Engineer: A methionine on a helix lies at the heart of this site on an ArpU family transcriptional regulator from Paenibacillus. The target sequence is: MDAKEMKTAIEKVFKSYRFHSFLNRIDVAEIPEEARLCKAIDEVVSNLDPDEQLLIRERYMKRERITDTQVYSFAFEPSISAVTYMKIRSRAFEKLLYAFSNMGLLAGEGRA

The starting minibinder, 78 residues long, is: QIYRIEGDYDEESMAEVIKFAKLVSIMELEDLAGDDNDVEVIGTEMEFEDGILTVRLKSDHPKYPEETYLFRVIPVPQ

Predicted starting complex, target first:
């Protein structure tokens, strides 16, 4: 799987996560399987290294997401370089790809 | 604007430098396109001269069909 395919697959998972997490937060969605999935994704992210967690949460998980540039410039304290940011993201993506594959989230039947 | 990237000029180090320079360049182009737009890189040209790695991306984006990113390759003190 190349870098673009990896990024697209992971983005699909987090798009679904943000949607169902929002529904759970306003107590509208009572589909146990979707709530269980959000909890499993939270658990996977909680096992990433601290810098990886910061990156993934700010860029992909929060409802009001900020851009990659905003993350490496303003969310990291102190700021990190674009190259360091990309190294952190790449390590996080490899771990997430493995975990999400084992959860069946990468088969293309995931939620949009 | 010019990015700084750590690396020595030997073949192995430059392969990693090229890898991450391309990834950073694509990340910056995607940021320009915005979250709701999918941009596809349809061509990549790279040149390395005088410590500067130049990455030129061609894309299918109507506003950003060609973007250039410059990386100064800086050896890291041990």
């Amino acid at each position: 799987m190349d870098a673009k395919e990896m990024k697209t697959a992971i983005e699909k998972v987090f798009k679904s996560y943000r949607f169902h997490s929002f529904l759970n937060r306003i107590d509208v969605a009572e589909i146990p399987e979707e709530a269980r999935l959000c909890k499993a994704i939270d658990e996977v992210v909680s096992n990433l290294d601290p810098d990886e967690q910061l990156l993934i949460r700010e860029r992909y998980m929060k409802r009001e997401r900020i851009t990659d540039t905003q993350v490496y410039s303003f969310a990291f304290e102190p700021s990190i370089s674009a190259v360091t940011y990309m190294k952190i993201r790449s390590r996080a993506f490899e771990k997430l790809l493995y975990a999400f594959s084992n959860m069946g989230l990468l088969a293309g039947e995931g939620r949009a | 604007q010019i990015y700084r990237i750590e690396g020595d000029y030997d073949e192995e180090s430059m392969a990693e430098v090229i890898k991450f320079a391309k990834l950073v360049s694509i990340m910056e182009l995607e940021d320009l396109a915005g979250d709701d737009n999918d941009v596809e890189v349809i061509g990549t040209e790279m040149e390395f001269e005088d410590g500067i790695l130049t990455v030129r991306l061609k894309s299918d984006h109507p506003k950003y069909p060609e973007e250039t990113y410059l990386f100064r390759v800086i050896p890291v003190p041990q």

Analyst: The structures and outcomes here are all predictions, with no experimental measurements behind them. The binder's first helix lies across target Met86, and its first strand meets target Ala82 and Val83.

Engineer: Is the binder substitution p.Tyr3Val expected to increase affinity for the target?

Analyst: No; a large decrease is expected. Tyr3, on the first strand, rests against target Ala82, and with valine the binder has no reliable placement. A short, branched side chain may fill that space poorly.

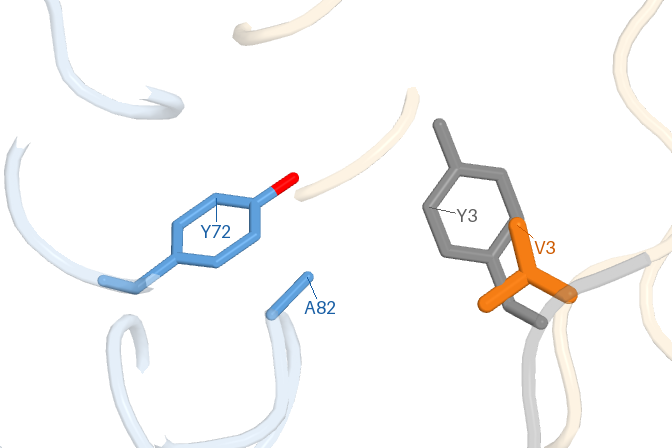
Binder p.Tyr3Val is shown near target Tyr72 and Ala82, with the old side chain gray, the new one orange and target residues blue. Each close-up shows one of several predicted models, with close polar atoms joined by dashes; the text goes by what most predictions agree on, which may be fewer bonds.

Engineer: Claim: p.Ile5Leu gives a better predicted binder than the start. Agree or disagree?

Analyst: Disagree; it is predicted to bind far worse. Ile5, on the same strand, contacts target Val83, and the leucine variant finds no convincing fit. The two side chains are equal in size, so the position of the branch probably matters.

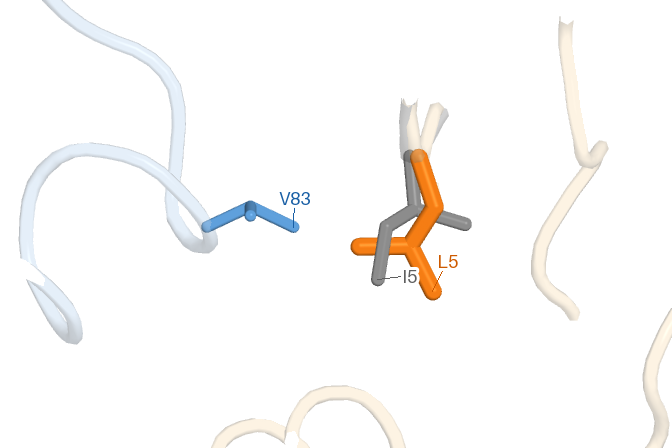
Binder p.Ile5Leu is shown beside target Val83.

Engineer: Assume p.Met27Lys is introduced. Is binding predicted to drop?

Analyst: Yes, it is predicted to drop. Met27, on the first helix, nestles among target Asp68, Tyr72, Tyr85 and Met86. With lysine the docking is uncertain. Burying a charge there plausibly costs more than the nearby aspartate can repay.

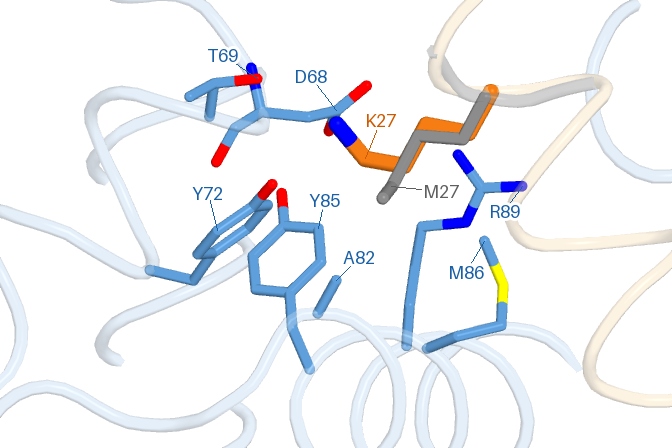
Binder p.Met27Lys is overlaid on the earlier pose, among target residues including Asp68, Tyr72, Tyr85 and Met86.

Engineer: Is predicted binding preserved, improved, or reduced following p.Phe20Leu?

Analyst: Improved. Phe20, on the first helix, lies against target Met86 and Lys87. Leucine keeps both contacts and adds target Val83, which suggests that a smaller, nonaromatic hydrophobic group fits this surface better. This variant becomes the current lead.

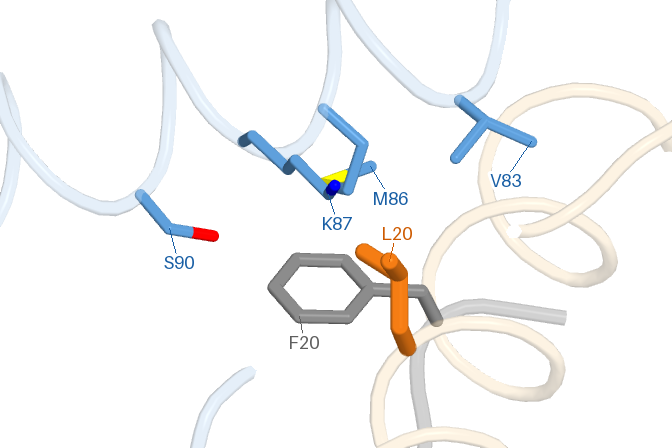
Binder p.Phe20Leu is shown with target Val83, Met86, Lys87 and Ser90.

Engineer: Is adding p.Leu23Phe expected to increase affinity?

Analyst: No; a large decrease is expected. Leu23 leans on target Met86 from the same binder helix, and phenylalanine leaves the complex without a dependable arrangement. The ring may be too bulky for the gap.

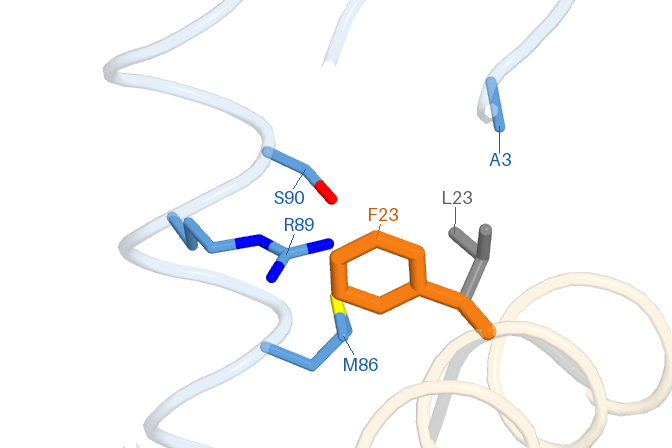
Binder p.Leu23Phe is overlaid on the earlier pose, near target Ala3, Met86, Arg89 and Ser90.

Engineer: Claim: p.Met27Tyr beats the current lead in predicted binding. Agree or disagree?

Analyst: Disagree; it is predicted to bind far worse. In the current lead, Met27 touches target Asp68, Tyr85 and Met86, while the tyrosine variant cannot be placed reliably. Taken with the lysine trial, this suggests a pocket that needs a side chain both flexible and nonpolar.

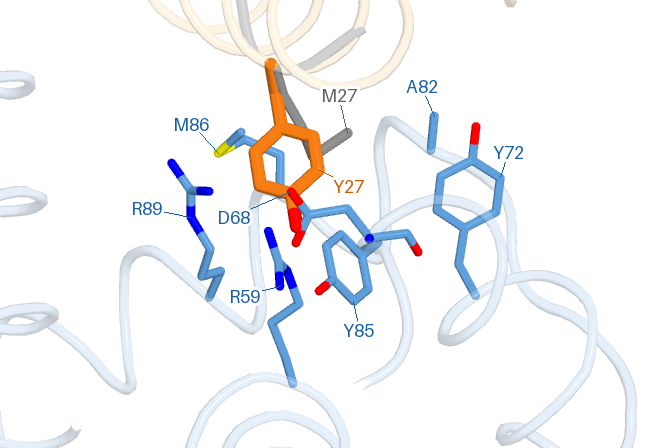
Binder p.Met27Tyr is overlaid on the earlier pose, among target residues including Asp68, Tyr72, Tyr85 and Met86.

Engineer: Suppose p.Tyr3Met is introduced. Is binding predicted to drop?

Analyst: No, it is predicted to stay level. Methionine only grazes target Ala82, where tyrosine sits against it, but binder Phe71 gains contact with target Val83. That gain may offset the loss. The current lead keeps Tyr3.

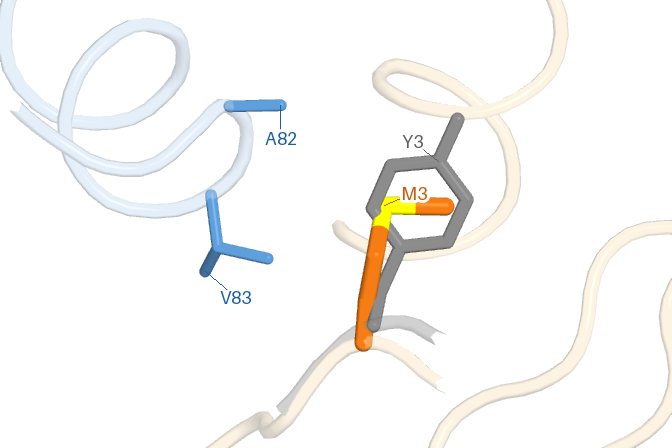
Binder p.Tyr3Met is shown with target Ala82 and Val83.

Engineer: Is modelled binding preserved, improved, or reduced following p.Asp31Ala?

Analyst: Reduced, and greatly. Asp31, on the first helix, hydrogen-bonds to target Thr67 and Thr69. Alanine's methyl group cannot accept those bonds, and the variant has no well-defined docking. The carboxylate likely serves as a polar anchor.

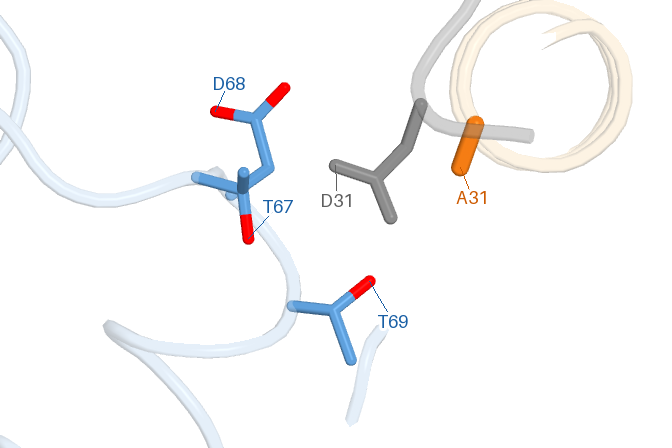
Binder p.Asp31Ala is shown with target Thr67, Asp68 and Thr69.

Engineer: Is p.Glu40Tyr expected to increase affinity?

Analyst: No; essentially no change is expected. Glu40, in a binder loop, forms a salt bridge with target Lys4, whereas tyrosine makes no lasting target contact. The bridge seems to contribute little, as is common for ion pairs exposed to water. Glu40 stays.

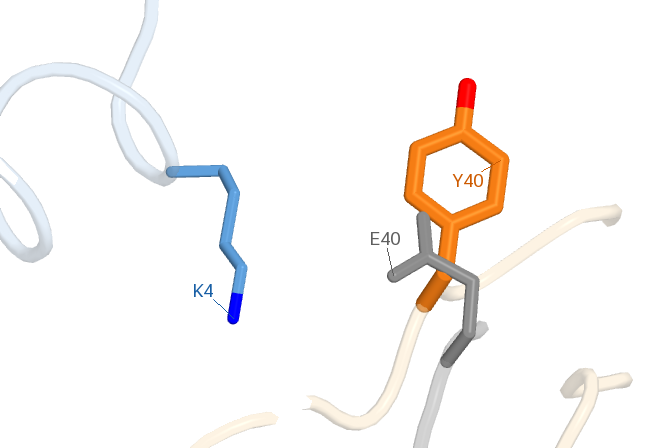
Binder p.Glu40Tyr is shown beside target Lys4.

Engineer: Claim: with Leu20 now in the binder, p.Ile5Leu improves predicted binding. Agree or disagree?

Analyst: Disagree; it is predicted to bind worse. Leucine touches target Val83, as isoleucine does. Binder Glu30 also gains contact with target Lys7, and binder Asp31 meets target Asp68 and hydrogen-bonds to its backbone. These contacts don't explain the decline, but both trials at this position favor isoleucine.

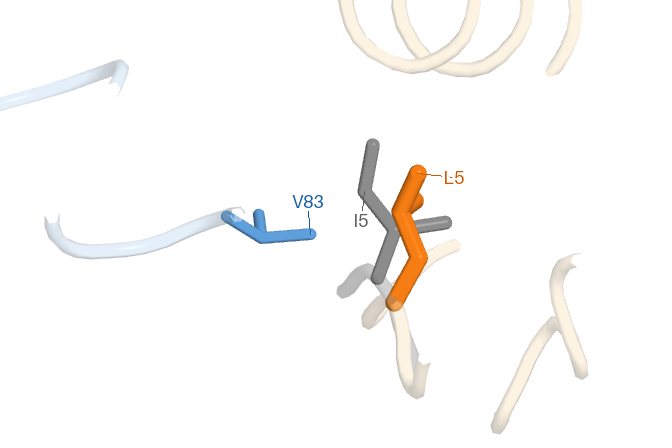
Binder p.Ile5Leu is shown next to target Val83.

Engineer: Assume p.Val39Ile is introduced. Is binding predicted to drop?

Analyst: No, it is predicted to hold steady. The backbone of this loop residue hydrogen-bonds to target Lys4 in the starting design, but in the current lead it has no persistent target contact. Isoleucine makes none either, so its extra carbon apparently has nothing to engage. Val39 stays.

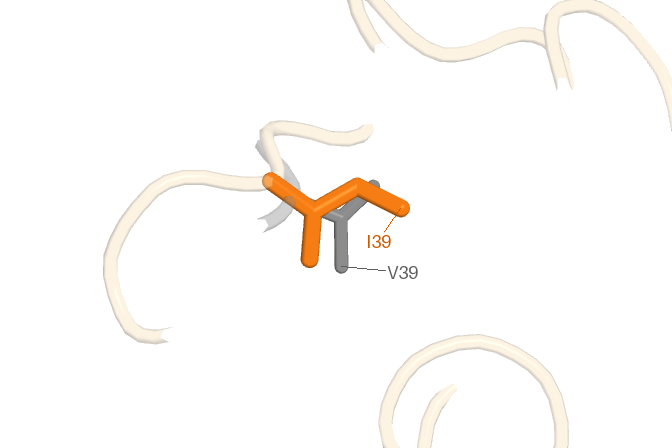
Binder p.Val39Ile is shown with no target residue close enough to draw.

Engineer: Is predicted binding preserved, improved, or reduced following p.Arg4Glu?

Analyst: Improved. Arginine and glutamate alike only brush target Val83 from the first strand, and the bridge from binder Glu40 to target Lys4 disappears, so the contacts don't account for the gain. A more negative binder might suit a site rich in lysine and arginine. Glu4 joins Leu20 in the current lead.

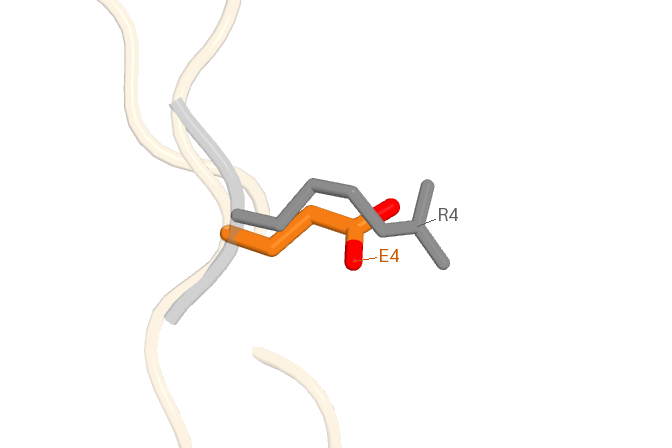
Binder p.Arg4Glu is shown with no target residue within drawing range.

Engineer: Is p.Ile18Lys expected to increase affinity?

Analyst: Yes, an increase is expected. Neither residue at this position on the first helix keeps contact with the target, although binder Glu40 regains its bridge to target Lys4. That bridge looks dispensable in earlier trials, so it is a weak explanation. Lysine may instead help the binder's own fold, since it favors helices and tolerates water better than isoleucine. Lys18 is carried forward.

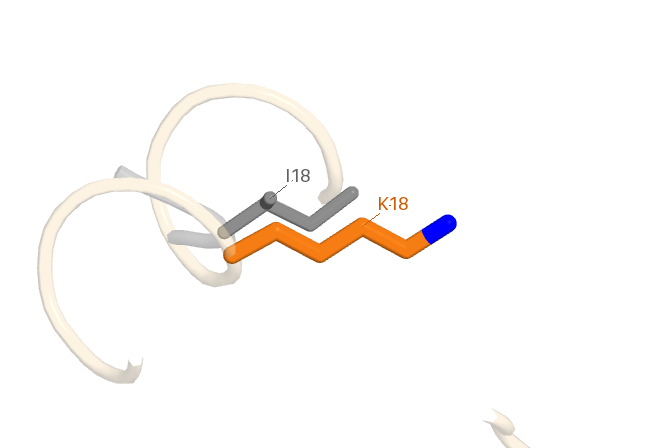
Binder p.Ile18Lys is shown with no target residue near enough to include.

Engineer: Claim: p.Leu23Asp gives a better predicted binder than the current lead. Agree or disagree?

Analyst: Disagree; the prediction is about equal. Aspartate lies against target Met86, as leucine does. Set beside the phenylalanine trial, this suggests that size matters more here than hydrophobicity. The current lead keeps Leu23.

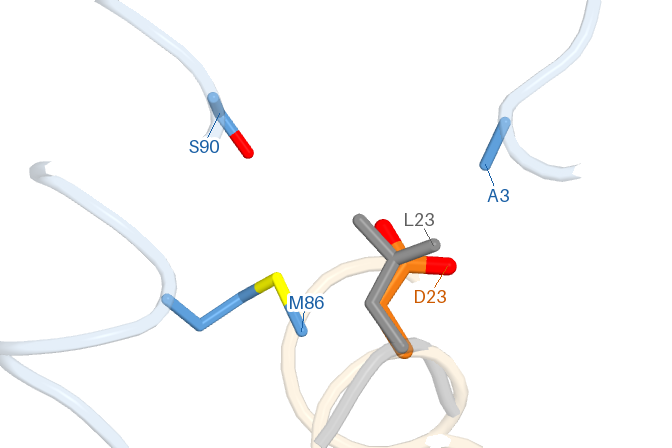
Binder p.Leu23Asp is shown with target Ala3, Met86 and Ser90.

Engineer: Suppose p.Tyr3Gly is introduced. Is binding predicted to drop?

Analyst: Yes, a drop is predicted. Glycine gives up tyrosine's contact with target Ala82, and binder Met27 loses target Tyr72. Binder Phe71 reaches target Val83, as it does with p.Tyr3Met, but that evidently isn't enough. Position 3 seems to need a long side chain, which tyrosine and methionine have and valine and glycine lack.

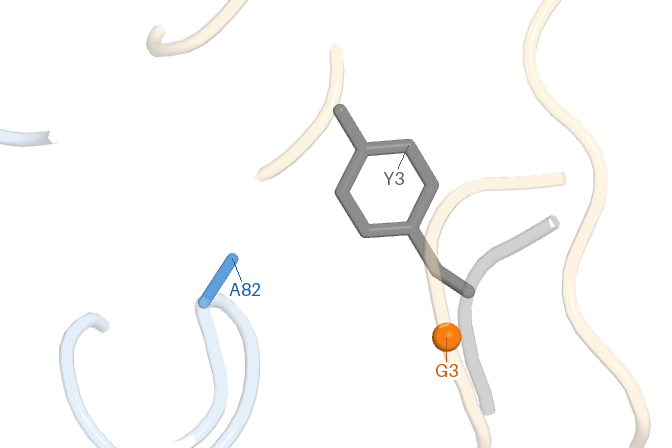
Binder p.Tyr3Gly is shown beside target Ala82.

Engineer: Is computed binding preserved, improved, or reduced following p.Leu20Gln?

Analyst: Reduced, by a wide margin. Leu20 fits against target Val83, Met86 and Lys87, while glutamine loses Met86 and only skims the other two. Elsewhere, binder Glu28 gains a hydrogen bond to target Thr69, binder Glu30 a contact with target Lys7, and binder Asp35 a salt bridge with target Arg65. These additions apparently cannot replace the hydrophobic packing.

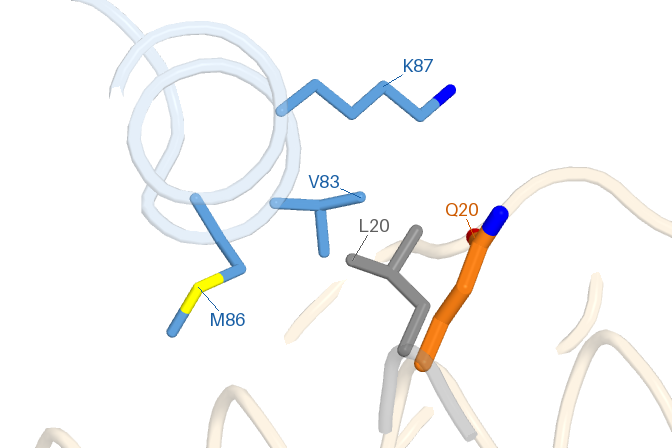
Binder p.Leu20Gln is shown with target Val83, Met86 and Lys87.

Engineer: Which design ranks best overall?

Analyst: The p.Arg4Glu/p.Ile18Lys/p.Phe20Leu variant, which is predicted to bind far better than the start and has a confidently modelled interface. Its sequence is: QIYEIEGDYDEESMAEVKKLAKLVSIMELEDLAGDDNDVEVIGTEMEFEDGILTVRLKSDHPKYPEETYLFRVIPVPQ

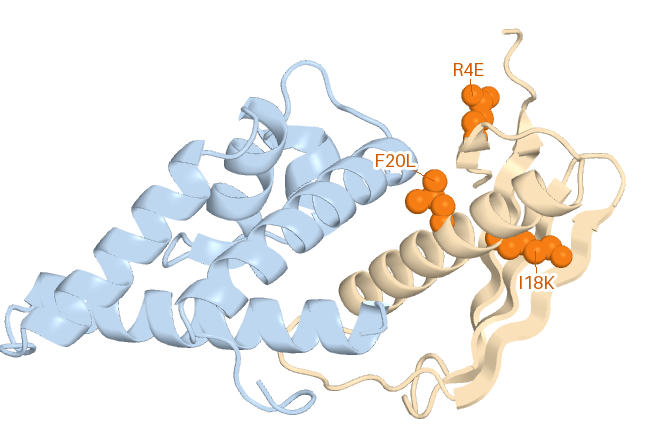
The whole final complex is shown with the target pale blue, the binder pale orange and the side chains of p.Arg4Glu/p.Ile18Lys/p.Phe20Leu as orange spheres.

Engineer: What does this target want from a binder?

Analyst: The predictions favor a closely fitted, largely nonpolar face over target Ala82, Val83 and Met86. On the binder's helix, that means leucine at 20, flexible methionine at 27 and a modestly sized residue at 23, where leucine and aspartate both serve. Binder Val24 shares this face but is not varied. On the strand, they favor isoleucine at 5 and a long side chain at 3.

Around that patch, binder Asp31 appears to be an important anchor on target Thr69. Binder Glu28 hydrogen-bonds to target Tyr72, and binder Glu30 and Asp35 pair with target Lys7 and Arg59, respectively, though no trial tests those three. Binder positions 39 and 40 tolerate the changes tried, while Glu4 and Lys18 are favored, probably for indirect reasons.

In the binder, the predictions argue against the aromatic rings tried at 20, 23 and 27, glutamine at 20, lysine at 27, leucine at 5, short residues at 3 and losing the carboxylate at 31.